The target is an acyl carrier protein from an unclassified Pseudomonas.

Target sequence: METKRDKTQLTKAIIDLFVSTIGFIPRDAVTLKTNFIRDFAIIDDDLTCFMMQVKWQYQLKPEAGDWERIETIEEVVDLILAKPDL

Starting nanobody sequence: QVQLVESGGGSVQAGGSLRLSCVASGDTFGILFIGWFRQAPGKEREGVAALMKRNGGTYYADSVKGRFTVSLDNAKNTVYLQMNSLKPEDTALYYCAADAKPAGSSSWADVEEYWGQGTQVTVSA

Here is the predicted structure of the unmutated complex.
Amino acid sequence: METKRDKTQLTKAIIDLFVSTIGFIPRDAVTLKTNFIRDFAIIDDDLTCFMMQVKWQYQLKPEAGDWERIETIEEVVDLILAKPDL
Amino acid sequence: QVQLVESGGGSVQAGGSLRLSCVASGDTFGILFIGWFRQAPGKEREGVAALMKRNGGTYYADSVKGRFTVSLDNAKNTVYLQMNSLKPEDTALYYCAADAKPAGSSSWADVEEYWGQGTQVTVSA
């Protein structure tokens, strides 16, 4: 069972990255439940850049099915937390 | 569709410096991320440094922060890795890698990975 602090710190980092990558979204509008497909008119290139930064920064090795269904900040956070290891 | 060719590897004493180059060719317009991975014998390949072309944002593994710098010359489609204060632990085969989106694609899930052949870096104690 993961501690709330670890998920909380990762959530903050992912939201900061999301806001910095997208550029037009107020940070206080973004939560774990934010659906970046449905809640904002995000241009697909911006979402692509966000997801690739997550992949790189957290050393993820995604399989094809892992990525295509991710729509929310929480799902990104949970993908990172599922990574074996550390 | 994208070809990546590394150069600049070699042998150096600890504390020394090397500069790696990676020339991208082919359908380079779609490149979103380009950077460097490394693999030491018996270890998993790890990301070292990368650059996002759109805004120039850079990313570094903790083990190389402050010592390595990634940069891009857009006019030459060349990414560089400046490696300073090299340590024996930096000995590895260094790969250039890129994430590129095919022309006409609308989905981040369509991003493809491209890899170079690797260039060897050896750091003697």

All structures and effects on binding described here are computed predictions, not laboratory measurements.

What does Y59→F do, given that the binder's Y59, in CDR2, lies against target Q53 and hydrogen-bonds to it? Predicted affinity holds about level, and the starting design remains the current lead. F59 gives up the hydrogen bond but contacts target Q53 and W56, so the hydroxyl appears dispensable here.

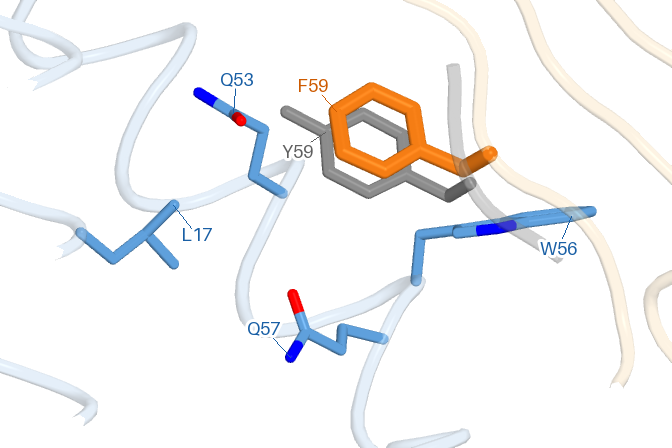
Y59→F near target Q53, W56 and Q57, with the old side chain gray, the new one orange and target residues blue. Only one of the repeated predictions is pictured each time, with dashes for its possible hydrogen bonds; some don't hold up in repeat predictions, and the text doesn't count them.

The binder's M52, also in CDR2, rests against target C49 and Q53. How does M52→S fare? The calculation has no real preference, and the swap is not kept. Serine only grazes target C49, suggesting that methionine's contacts contribute little.

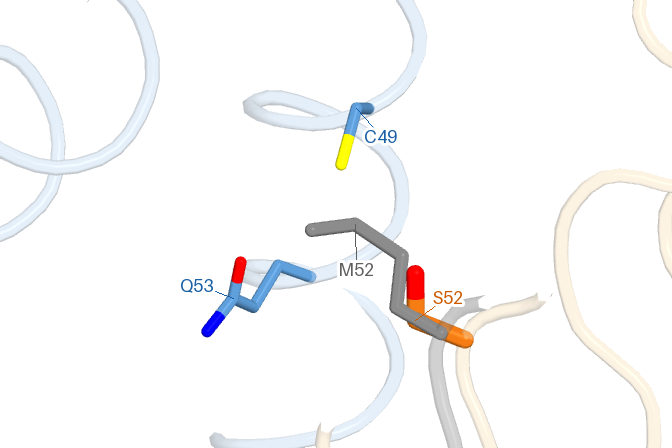
The binder's M52→S beside target C49 and Q53.

What happens with L32→F / Y59→R / E113→I? In the binder, L32 of CDR1 touches target T48, Y59 bonds to target Q53, and E113 of CDR3 forms a salt bridge with target K55. Predicted affinity is essentially unchanged, so the current lead stays. F32 reaches target D45, T48 and C49, R59 retains the hydrogen bond, and I113 merely brushes target K55. Gains and losses may cancel, or each may be small.

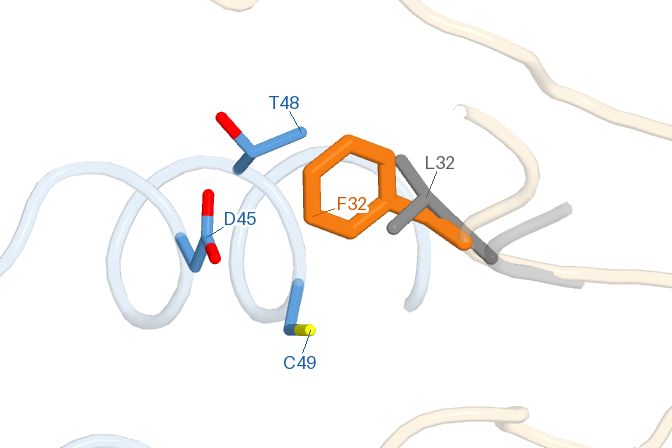
L32→F with target D45, T48 and C49.

What about E113→R alone, replacing the salt-bridge partner of target K55? This mutant is disfavored by the calculation and dropped. It cannot be placed reliably on the target, so its contacts are unknown. Since the mutant with an uncharged isoleucine here is tolerated, repulsion from target K55 is a likelier cause than the missing bridge.

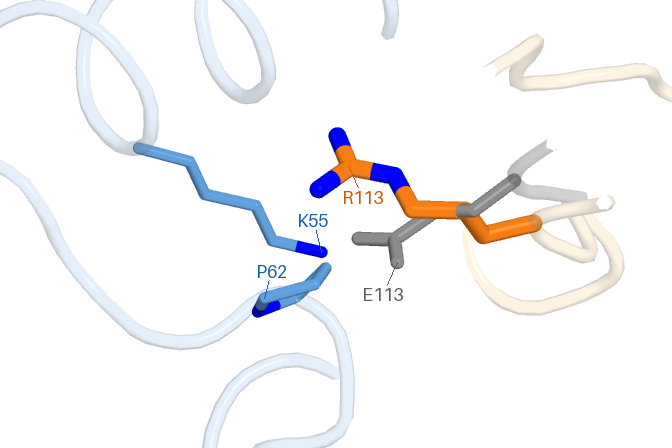
E113→R with target K55 and P62.

The binder's A109, in CDR3, touches target E68. What follows from A109→Y? Predicted affinity rises, and this mutant becomes the current lead. Y109 lies against both W67 and E68 of the target. Its neighbor W108 gains contact with target D44 and a backbone hydrogen bond to target T48, while binder L32 reaches target C49. The aromatic ring probably covers helical surface that alanine leaves exposed.

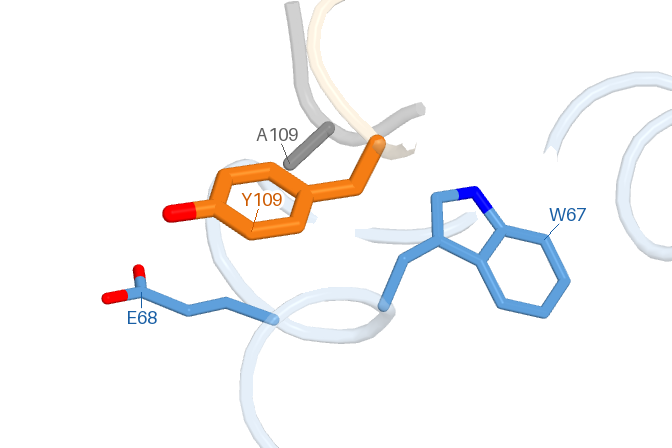
A109→Y beside target W67 and E68.

How does F33→Y / S107→Y / Y109→M compare? Binder F33 contacts target M52, Q53 and W56, binder S107 skims target D44, and binder Y109 meets target W67 and E68. Predicted affinity falls, and the swaps are discarded. No dependable arrangement of the complex emerges, so contacts cannot explain the result or single out a swap.

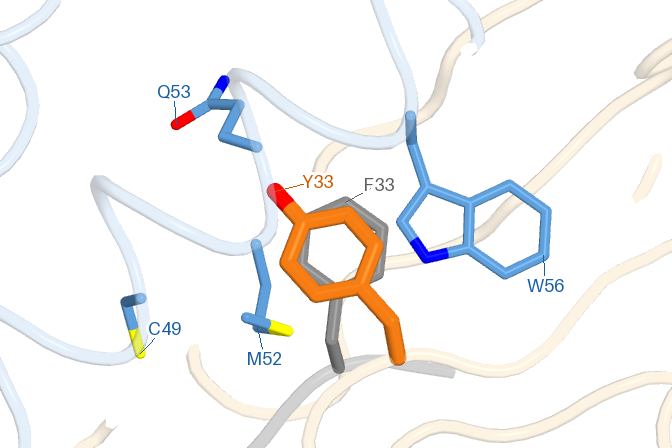
F33→Y among target C49, M52, Q53 and W56.

What is the effect of F33→M / M52→F / N55→T / G57→N? Binder F33 sits against target M52, Q53 and W56, and binder M52 against target C49 and Q53. Further along CDR2, N55 grazes target S20 and G57 has no lasting contact. The calculation favors this mutant, making it the current lead. M33 and F52 keep their predecessors' partners, T55 has no consistent partner, and N57 just reaches target Q53. Elsewhere, binder Y59 gains target Q57 and binder D99 gains target W56, though binder L32 loses target C49. Redistributing bulk may improve the fit along this helix, but no swap is tested alone.

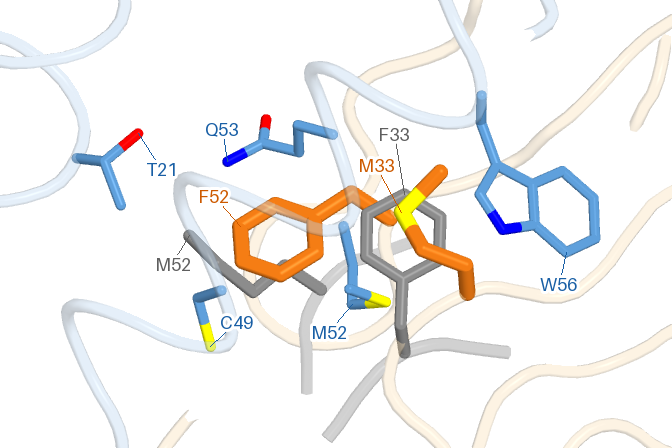
The binder's F33→M and M52→F near target C49, M52, Q53 and W56.

What does L32→A / R54→G change? Binder L32 touches target T48, while R54 in CDR2 forms a salt bridge with target D46, bonds to the backbone of target T21 and lies against target C49. Predicted affinity falls, and the current lead stands. A32 makes only glancing contact with target T48 and M52, and G54 loses arginine's interactions. The binder shifts, with its M33 leaving target M52 and Q53. Losing a positive anchor at an acidic site is a plausible cause, though the shorter side chain at 32 may contribute.

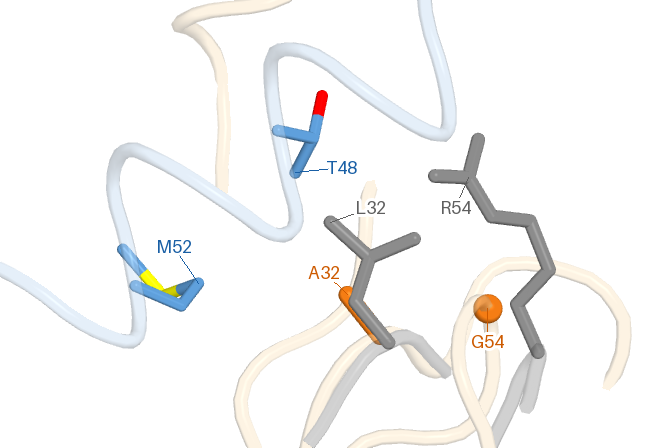
R54→G and L32→A with target T48 and M52, the old binder overlaid on the new pose.

How does R54→K / D99→E fare? Binder R54 engages target T21, D46 and C49, while D99 in CDR3 touches target M52, hydrogen-bonds to target W56 and pairs with target K55. The mutant is favored by the calculation and becomes the current lead. K54 keeps the bonds to target T21 and D46, and E99 keeps only the salt bridge. Binder F52 adds target M52 and W56, and binder T55 meets target T21, although binder M33 and G47 lose contacts. With both charges preserved, the altered side-chain shapes may let CDR2 settle more closely.

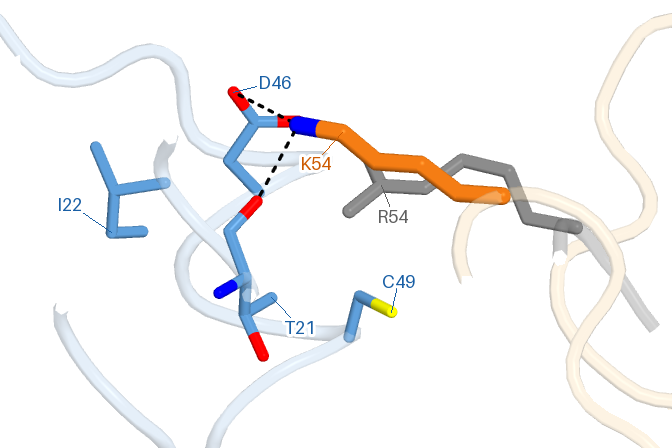
R54→K beside target T21, I22, D46 and C49.

What if K54→R / T55→N restores the starting residues at these positions? Binder K54 bonds to target D46 and the T21 backbone, and binder T55 touches target T21 and bonds to target Q53. Predicted affinity falls sharply, so K54 and T55 stay. The salt bridge and the bond to target Q53 survive, but neither new residue holds target T21. That loss may matter, although arginine reaches T21 in an earlier lead, so its fit seems to depend on its neighbors.

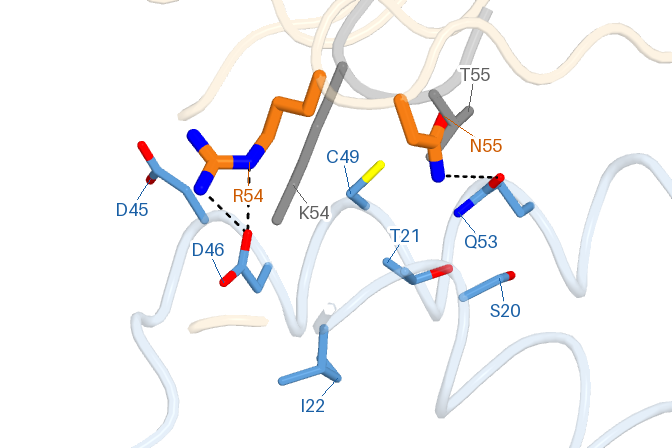
K54→R and T55→N near target T21, D46 and Q53.

What comes of F52→Y / Y59→K / Y109→F? Binder F52 covers target C49, M52, Q53 and W56, binder Y59 lies along target Q53, W56 and Q57, and binder Y109 meets target W67 and E68. The calculation strongly disfavors the mutant, which is set aside. Y52 retains only target Q53, K59 touches target W56 and bonds to target Q57, and F109 keeps tyrosine's partners. Binder K54 and T55 also let go of target T21. A hydroxyl at 52 may suit this largely nonpolar patch poorly, but the other swaps could share responsibility.

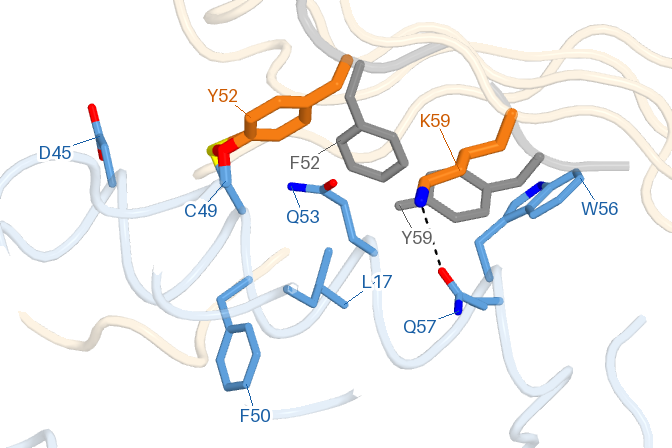
Y59→K and F52→Y with target C49, Q53, W56 and Q57.

And L32→R / F52→Y / Y59→L / S107→D? Binder L32 touches target T48, binder F52 and Y59 line the target helix from C49 to Q57, and binder S107 makes a backbone hydrogen bond with target D44. Predicted affinity falls, leaving the current lead in place. R32 gains a salt bridge with target D45, but Y52 loses target M52 and W56, L59 loses target Q53, and D107 disengages. The binder moves and again releases target T21. This fits the suspicion about tyrosine at 52, though an aspartate near target D44 may also be repelled.

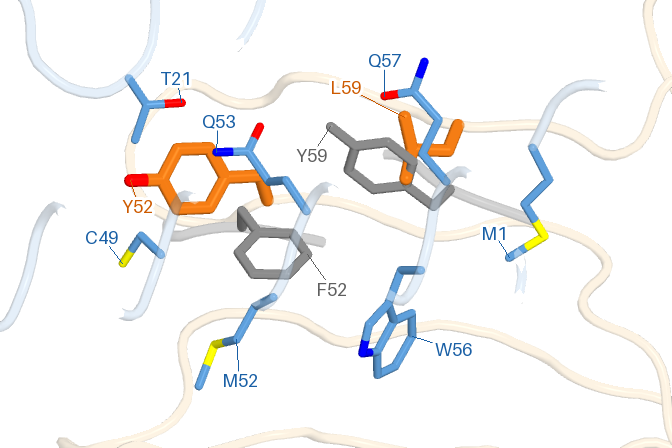
F52→Y and Y59→L near target C49, M52, Q53, W56 and Q57.

Does A103→P matter, at a CDR3 position with no persistent target contact? Predicted affinity scarcely moves, and the swap is not adopted. Proline also stays clear of the target, while binder K101 picks up target D44. The loop apparently tolerates a stiffer backbone here.

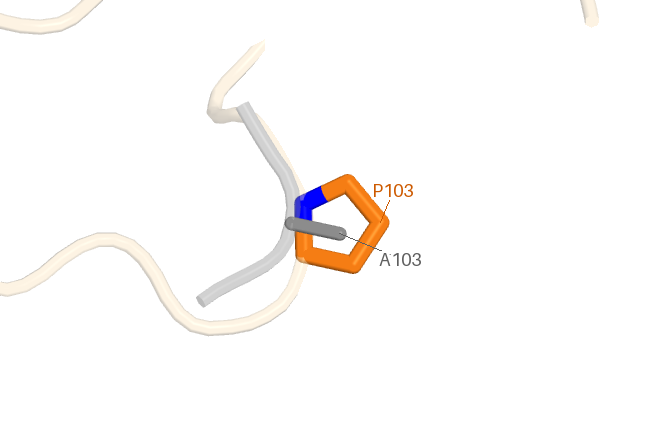
A103→P, with no target residue near enough to show.

What about A100→G / P102→R / E113→A, at CDR3 positions that have no stable target contact in the current lead? Predicted affinity rises, and this mutant takes over as the current lead. The new residues make no lasting contact either. Elsewhere, binder L32 gains target C49 and M52 and binder M33 regains target M52, while binder K54 and K101 lose some contacts. A change in loop shape, or a more positive charge facing an acidic target, could help, but the contacts do not settle the cause.

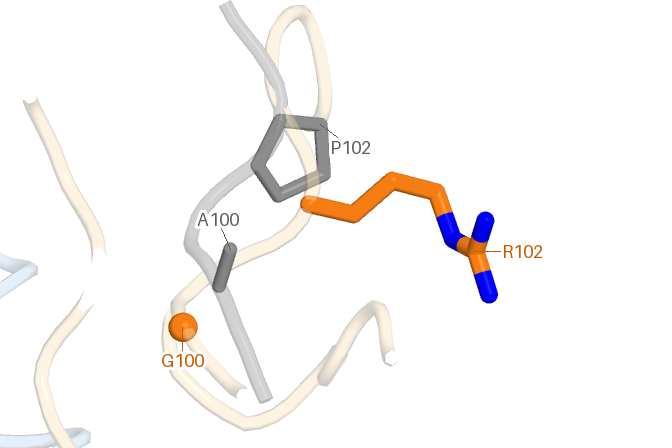
A100→G and P102→R, with no target residue close enough to appear.

How does M33→W / A50→V / F52→A / K54→W perform? Binder M33, A50 and F52 surround target W56, with M33 and F52 also touching target M52, and binder K54 bonds to target T21 and D46. This mutant is heavily disfavored by the calculation and is not kept. Its placement is too uncertain to read contacts from. Crowding around target W56, removal of the ring at 52 and loss of the charge at 54 are all possible causes.

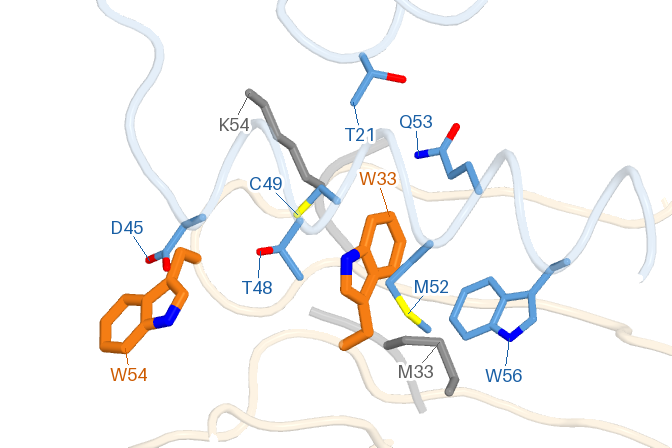
M33→W and K54→W with target T21, C49, M52 and W56.

What results from G30→I / T55→P / N57→Y / Y59→D? Binder G30 skims target D45, and binder T55, N57 and Y59 all hydrogen-bond to target Q53, with T55 also touching target T21 and Y59 touching target W56 and Q57. Predicted affinity falls steeply, and the current lead is retained. I30 and P55 make no sustained contact, Y57 only brushes target Q53, and D59 engages just target W56. Dismantling the hydrogen bonds around target Q53 is a likely explanation, though the swaps cannot be separated.

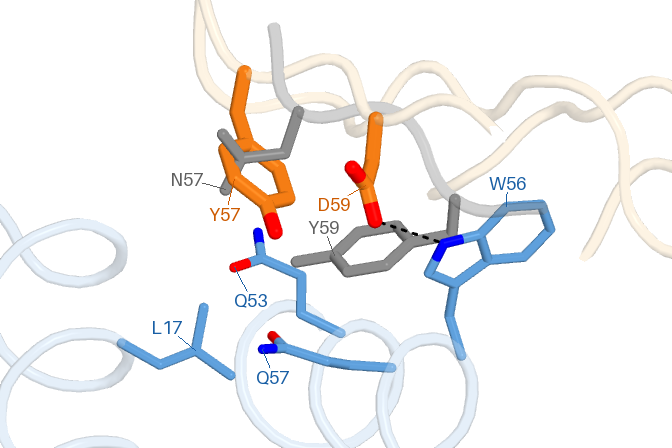
Y59→D and N57→Y beside target Q53, W56 and Q57.

The best design overall carries F33→M / M52→F / R54→K / N55→T / G57→N / D99→E / A100→G / P102→R / A109→Y / E113→A. The calculation favors it by a wide margin over the start and models its interface with confidence.

Final sequence: QVQLVESGGGSVQAGGSLRLSCVASGDTFGILMIGWFRQAPGKEREGVAALFKKTGNTYYADSVKGRFTVSLDNAKNTVYLQMNSLKPEDTALYYCAAEGKRAGSSSWYDVEAYWGQGTQVTVSA

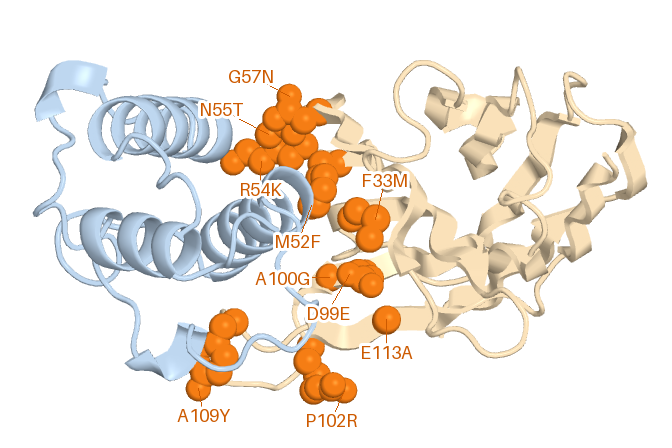
The whole final complex, with the target pale blue, the binder pale orange and side chains that differ from the start as orange spheres.

Against this target, the predictions favor nonpolar cover for the helix bearing T48, C49, M52 and W56, supplied by binder L32, M33, F37, A50, F52 and V111. They also favor large aromatics in CDR3: W108 sits among target F36, I37, L47, M51 and W67, and Y109 covers target M51, W67 and E68. Tyrosine at 109 is the only gain traced to a single swap.

In CDR2, the predictions favor lysine at 54, reaching target D46 and the T21 backbone, and hydrogen-bonding side chains at 55, 57 and 59 around target Q53, with threonine at 55 also touching target T21. Binder position 113 need not be acidic, but arginine there is disfavored. On the less direct evidence of combined swaps, the predictions also argue against removing the positive charge at binder position 54, replacing F52 with tyrosine, or loosening CDR2's hold on target T21 and Q53.